Biochemist: The target is a DUF1857 domain-containing protein from Chitinibacteraceae: MHYEHLIQINDPADPMLTPLSRQQLWRGLLRRVERPGEFLVGVEAVRIVERGEGWLKREMQLGNLLVCDHVRFEHLHSVHFDTAPSEQHQGGSMHMQIEEPSEGALFVRFSYHTPLLEDGQYNAEEAQLIDYVKHAYRDTDVDAIRWIRELAETGELDGEG

The starting minibinder is: MKSKREERIEALKLMVRILERREGINDDKISDEFDELIEELSDDELLEVLVEFPNFPSVGVVFRAVNAYRRRR

This is the structural model for those sequences.
Amino acid sequence: MHYEHLIQINDPADPMLTPLSRQQLWRGLLRRVERPGEFLVGVEAVRIVERGEGWLKREMQLGNLLVCDHVRFEHLHSVHFDTAPSEQHQGGSMHMQIEEPSEGALFVRFSYHTPLLEDGQYNAEEAQLIDYVKHAYRDTDVDAIRWIRELAETGELDGEG
Amino acid sequence: MKSKREERIEALKLMVRILERREGINDDKISDEFDELIEELSDDELLEVLVEFPNFPSVGVVFRAVNAYRRRR
């Protein structure tokens, strides 16, 4: 399955919406990588097991499940997650892309690639499940952006790093 | 009239049914047990299992994920 969606971060035409700087948004996306327990209630522990220039590898404990991924960064532009297949996981990827189609109009494009129902022919139940999974993907990313805005409002994203 | 919670519950039931079909499992007790388990999860917990579902290769992994949330209470 492939799915992408777009969340608007700043709207220059909406004075009711407090804008985030690109740097604040970037730090929020990095916080999602480094502190996933703030975004997901099921995360019991996270460990950065290896780090290099523009990448890191994580181990996340979700109850009895151990999730391992490889995260790649393009500074101030994108974050890409690759989850390796294992006996417990089929693997997949997720991409967060900062877009600024016009000055001050920030968006994040979220793209998901997963092996779910790849055969291309669906019965009615399978089609409904795909729609529900797409709604869930959007919902979790909307919640992540909401948390990032809260962090910005408390000054948590105004640091140097 | 379908709330986000109702949608997430329905999605997880569909997910297990589809996985059982692929695995050749035909056991109504498994489905009934799963239905009871997911009714105990919060909206956020249901969402998280759903987001992770595409990475789950079997009914057994799905059950372990749901049970992990229950045990935290």

All structures and outcomes here are computed predictions, untested by experiment.

I'm thinking about L47→P/L50→Y for the binder. Both leucines touch the target's A136, and L47 also meets D139 and T140. Worth it?

Structural biologist: Probably not; predicted binding falls sharply. P47 loses those contacts, Y50 only grazes the target's Y137, and the binder shifts. Proline may disrupt helix 3.

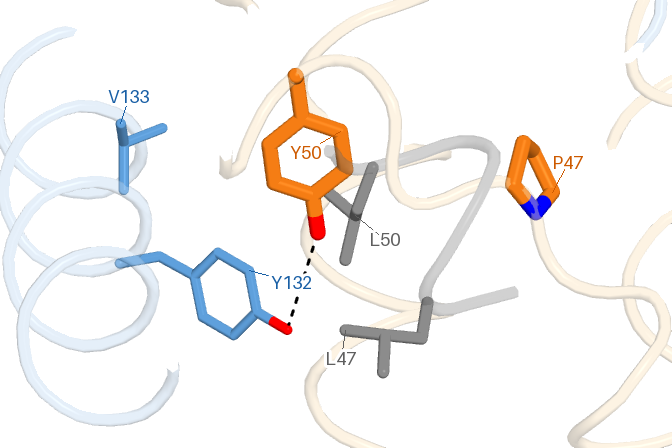
L47→P/L50→Y near target Y132 and V133, with the old binder overlaid on the new pose, old side chains gray, new ones orange and target residues blue. In every panel, a dashed line is a polar contact in that particular model; the description keeps to bonds found in a majority of the models.

Biochemist: Does L50→W/R72→A improve binding, or is it a liability? L50 touches target A136, while R72 engages V41, G42 and E44.

Structural biologist: It's a major predicted liability. W50 reaches target L129, Y132, V133 and A136, but A72 gives up arginine's contacts, including the E44 salt bridge. Crowding or that loss could be responsible.

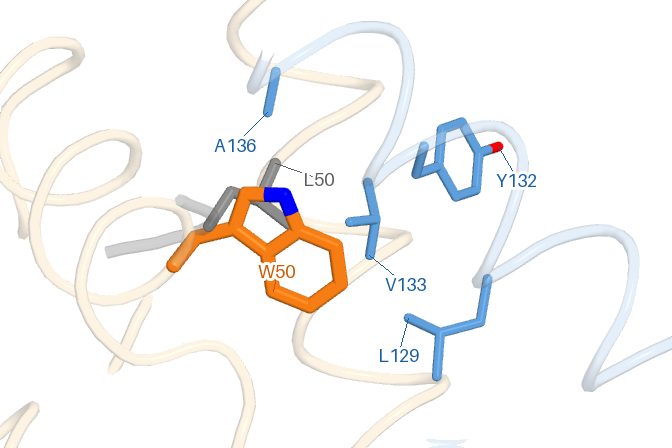
L50→W with target L129, Y132, V133 and A136.

Biochemist: If we introduced A11→M/R71→S, should we expect improvement? A11 rests against target Y132, and R71 hydrogen-bonds to target N64.

Structural biologist: No, expect a steep decline. M11 still meets Y132, but S71 lets go of N64. The binder's K4 and E7 also lose their bonds to target D139 and H135, perhaps because methionine nudges helix 1 away.

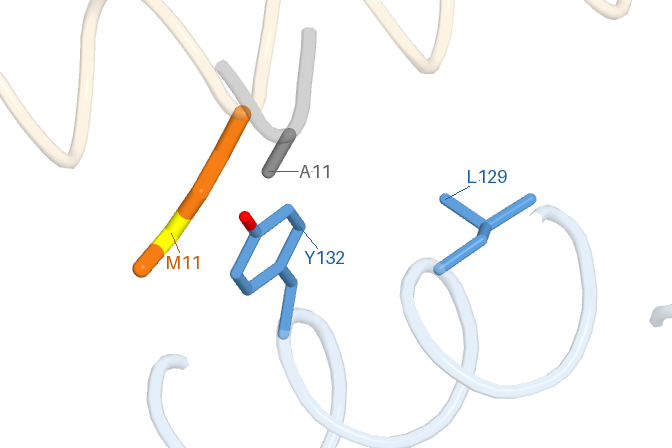
A11→M with target L129 and Y132.

Biochemist: Is A11→W/L50→I worth trying, where the binder meets target Y132 and A136 respectively?

Structural biologist: Probably not; modelled binding is much weaker. I50 keeps A136 and W11 adds target H135, yet the binder's K4 and E7 lose the same bonds. Position 11 may have little room.

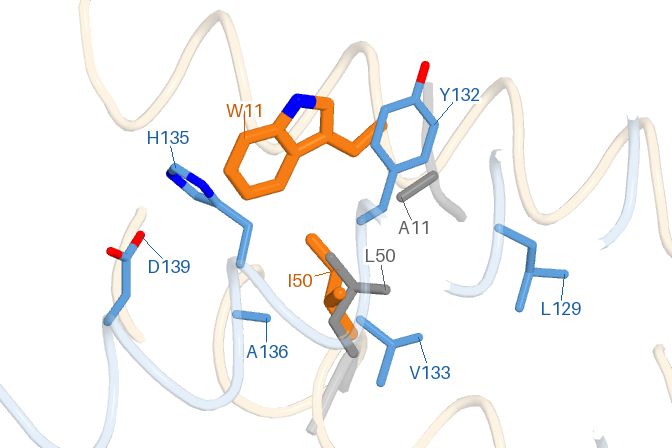
A11→W/L50→I with target Y132, H135 and A136.

Biochemist: Does L50→M/R64→Y help or hurt? L50 sits against target A136; R64 only brushes target L65 and Q88.

Structural biologist: Neither; it's predicted to be about neutral. M50 adds target Y132 and V133, and Y64 touches target N64. Flexible methionine seems to fit, though the extra contacts bring no evident gain.

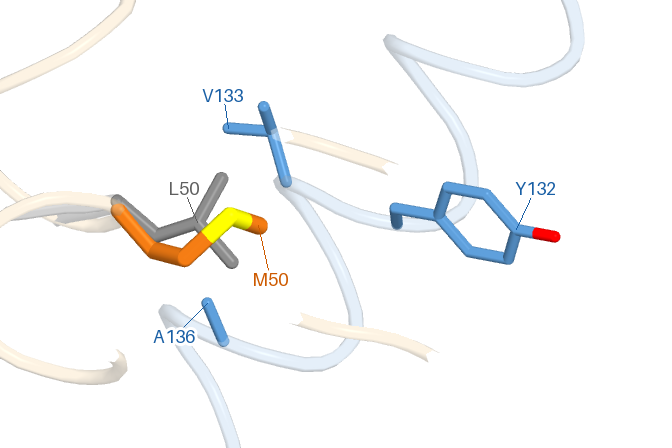
L50→M with target Y132, V133 and A136.

Biochemist: Should we expect improvement from A11→K/R17→K? A11 adjoins target Y132, and R17 forms a salt bridge with target E125.

Structural biologist: No, expect a large drop. Both interactions survive, but the binder's K4 and E7 again lose their bonds. That accompanies every larger residue tried at 11, suggesting a size limit, although each came with another mutation.

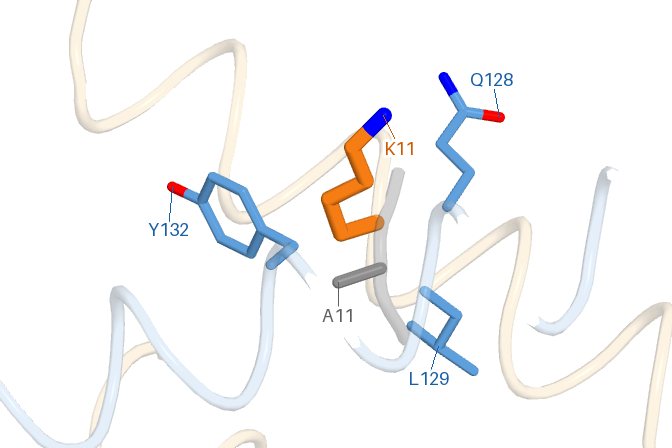
A11→K with target Q128, L129 and Y132.

Biochemist: What about I18→V/A68→Y? I18 contacts target E126 and L129, and A68 contacts target G63. Worth it?

Structural biologist: Probably, yes. A gain is predicted, and this becomes the template, the design that further mutations build on. V18 keeps its partners, while Y68 lies against target E44, G63 and N64 and hydrogen-bonds to E44. Tyrosine's reach plausibly helps, but this step can't separate the mutations.

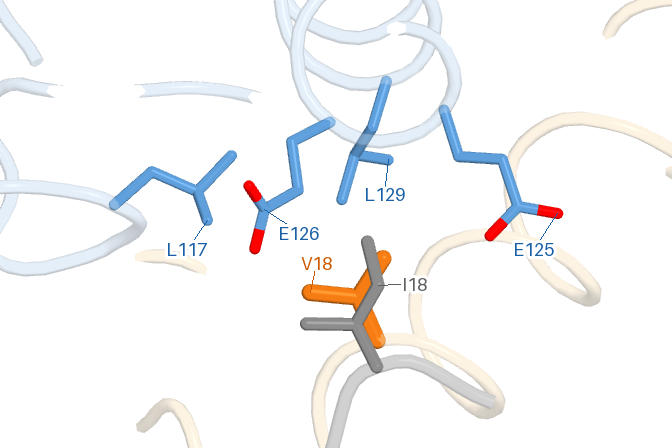
I18→V with target L117, E125, E126 and L129.

Biochemist: Is P54→Y/Y69→F an improvement or a liability? P54 nestles against target T114 and L116, and Y69 against G42.

Structural biologist: A liability, by prediction. F69 retains G42, but Y54 only skims target L116 and Y137. Its ring may be too large to settle there.

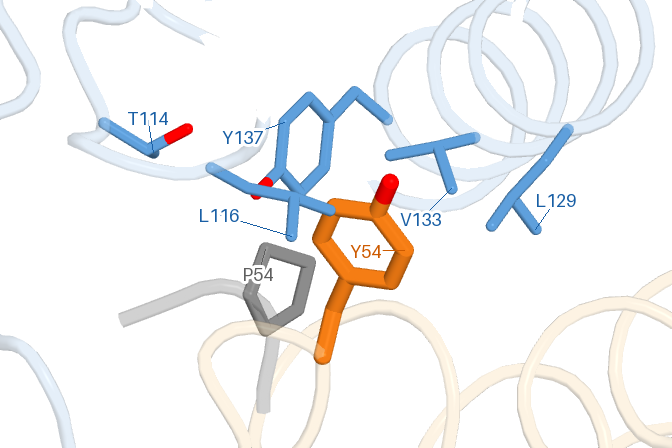
P54→Y with target T114, L116, V133 and Y137.

Biochemist: Would E7→S/E48→H improve the template? E7 touches target Y132 and hydrogen-bonds to H135. E48 touches target L40, V41 and L62 and bonds to the backbone of V41 and G42.

Structural biologist: No, expect a decline. S7 hardly reaches Y132, and H48 touches L40 and G42, but the hydrogen bonds vanish at both sites. Glutamate's length and carboxylate probably suit these partners better.

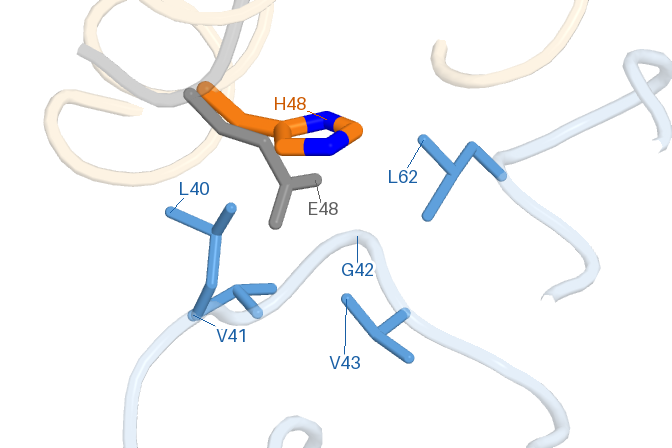
E48→H with target L40, V41, G42 and L62.

Biochemist: I'm considering P54→T/S58→Y. P54 contacts target T114 and L116, while S58, in a loop, just grazes Q88. Worthwhile?

Structural biologist: Not for binding; little change is expected. T54 keeps those contacts and hydrogen-bonds to target Y137. Y58 meets target Q88 and H89, bonding to Q88's backbone. The binder's V61 loses target L65, which may offset these additions.

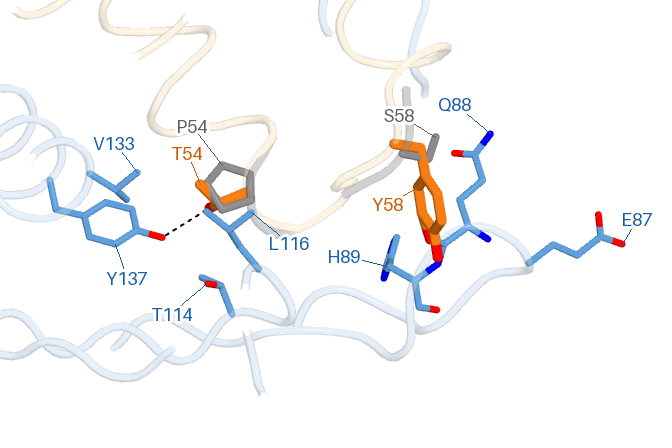
P54→T/S58→Y with target Q88, H89, T114, L116 and Y137.

Biochemist: Does R8→Y/L14→A strengthen binding or weaken it? R8 forms a salt bridge with target D139, and L14 spans E125, Q128, L129 and Y132.

Structural biologist: It weakens predicted binding. Y8 offers D139 a neutral hydrogen bond instead, and A14 retains only L129. Losing either charge pairing or nonpolar coverage could explain it.

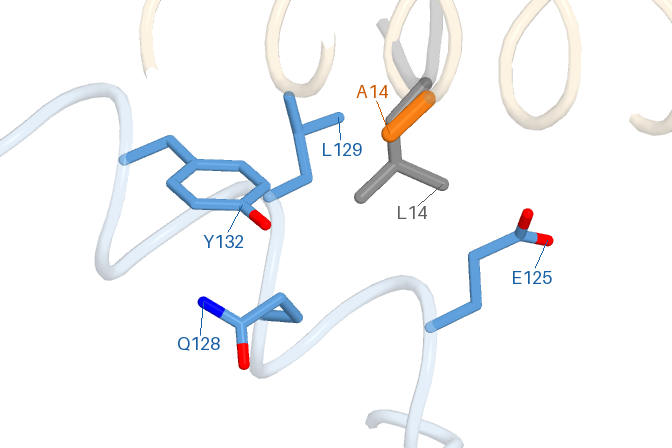
L14→A with target E125, Q128, L129 and Y132.

Biochemist: And with R8→Y/V61→T, should we expect improvement? R8 pairs with target D139, and V61 leans on target L65.

Structural biologist: No, expect weaker binding. Y8 again hydrogen-bonds to D139. T61 stays against L65, but the binder's F53 loses that leucine. The shared salt bridge loss is suggestive, though a polar threonine beside leucine may also cost something.

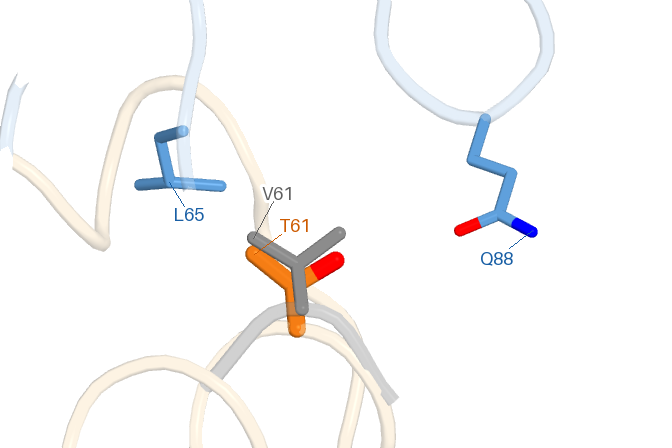
V61→T with target L65 and Q88.

Biochemist: Is V51→M/Y68→F worth it? V51 contacts target A136, Y137 and T140, while Y68 hydrogen-bonds to E44 and touches G63 and N64.

Structural biologist: Probably not; binding is predicted to fall. M51 keeps valine's partners. F68 stays against E44 but has no hydroxyl to bond with it, and the binder's F53 and F56 both leave target L65. The hydroxyl may matter, or methionine may disturb the packing.

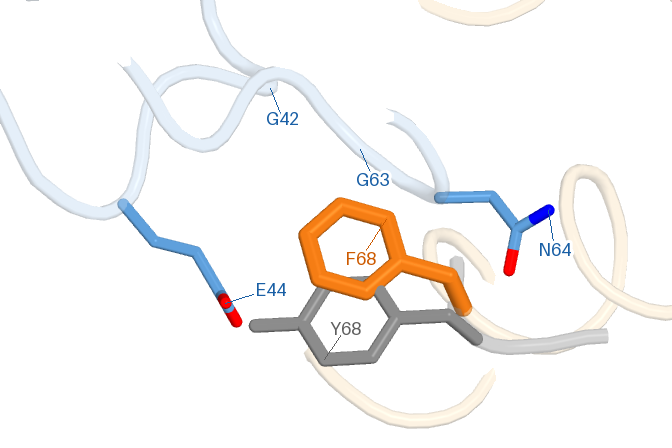
Y68→F with target G42, E44, G63 and N64.

Biochemist: Is F53→L/F56→L an asset or a liability? F53 touches target L62 and L65, and F56 covers L65, V67, T83 and H89.

Structural biologist: A predicted liability. L53 makes no lasting contact, and L56 keeps only L65. Leucine probably cannot cover this largely nonpolar patch as the rings do.

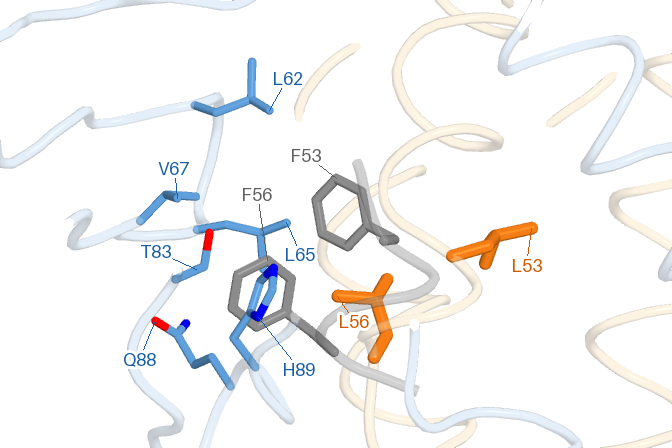
F53→L/F56→L with target L62, L65, V67, T83 and H89.

Biochemist: If we introduced P54→A/A65→R, should the binder improve? P54 sits against target T114 and L116; A65 has no consistent target contact.

Structural biologist: Yes, improvement is expected, and this becomes the template. A54 contacts target V133 and Y137 and hydrogen-bonds through its backbone to T114, while the binder's N55 bonds to Y137. R65 merely brushes target L62 and G63. A small residue with a free backbone NH may seat better than proline, though arginine could contribute too.

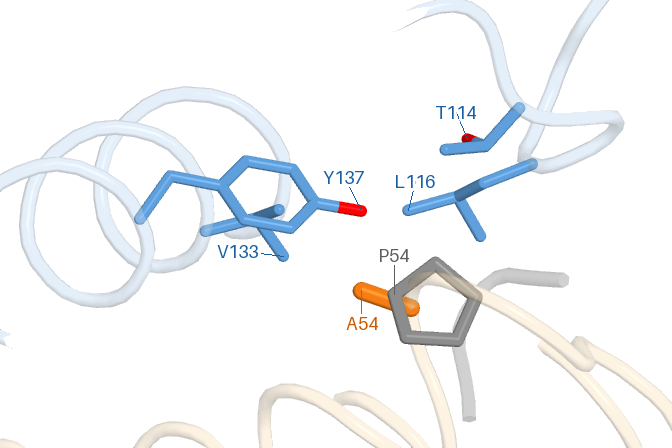
P54→A with target T114, L116, V133 and Y137.

Biochemist: How about P57→L/R64→Y? P57 contacts target P115 and L116. R64 now touches target Q88 and makes a backbone hydrogen bond with target N64. Worth it?

Structural biologist: Probably not; predicted binding drops steeply. L57 adds target Q90, but Y64 trades arginine's contacts for target G63, and the binder's A54 loses its bond to T114. Proline may brace the loop. R64→Y appeared in a neutral step earlier, but arginine has more to lose in this template.

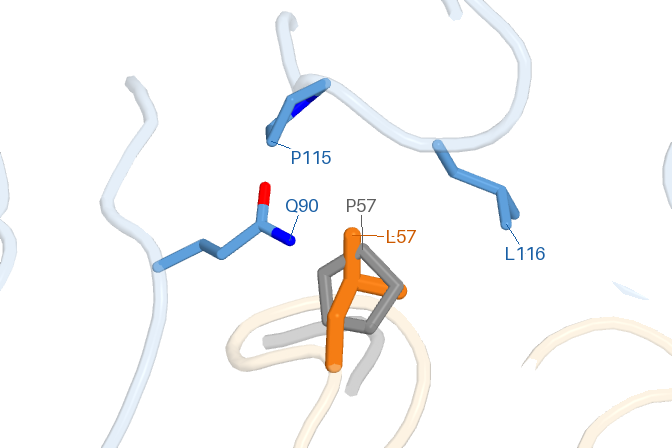
P57→L with target Q90, P115 and L116.

Biochemist: Which design comes out best overall?

Structural biologist: The template carrying I18→V/P54→A/A65→R/A68→Y, with a confidently modelled interface and far better predicted binding than the start: MKSKREERIEALKLMVRVLERREGINDDKISDEFDELIEELSDDELLEVLVEFANFPSVGVVFRRVNYYRRRR

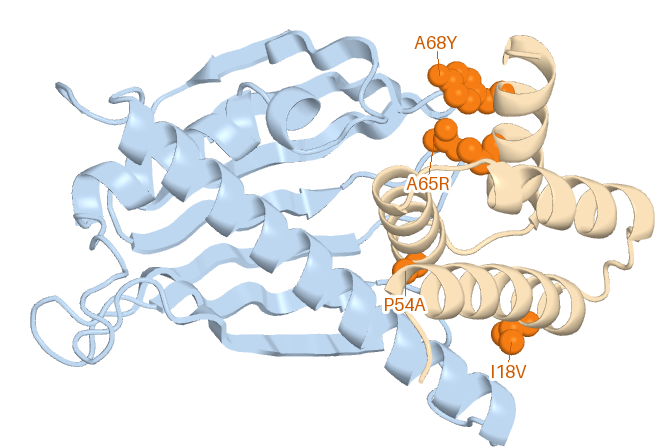
The final complex, with the target pale blue, the binder pale orange and side chains that differ from the start as orange spheres.

Biochemist: So what does this target want from a binder?

Structural biologist: Along the target's helical face, the predictions favor a nonpolar core: small A11 against Y132, L14 and V18 against L129, and L47, L50 and V51 around A136, with methionine tolerated at 50. Around that core, the binder's K4 and R8 pair with target D139, R17 and R21 with E125, and R22 with E126.

Elsewhere they favor the binder's E7 bonding to target H135, E48 to the V41 and G42 backbone, and Y68 to E44. Binder position 54 suits a small residue near target T114, 56 an aromatic ring against L65 and V67, and 57 proline beside P115.

They argue against bulk at binder position 11, large rings at 50 or 54, proline at 47, leucines replacing F53 and F56, and giving up the charges at 8 or 48. Because mutations came in pairs, these preferences remain inferences, and added contacts alone don't ensure better predicted binding.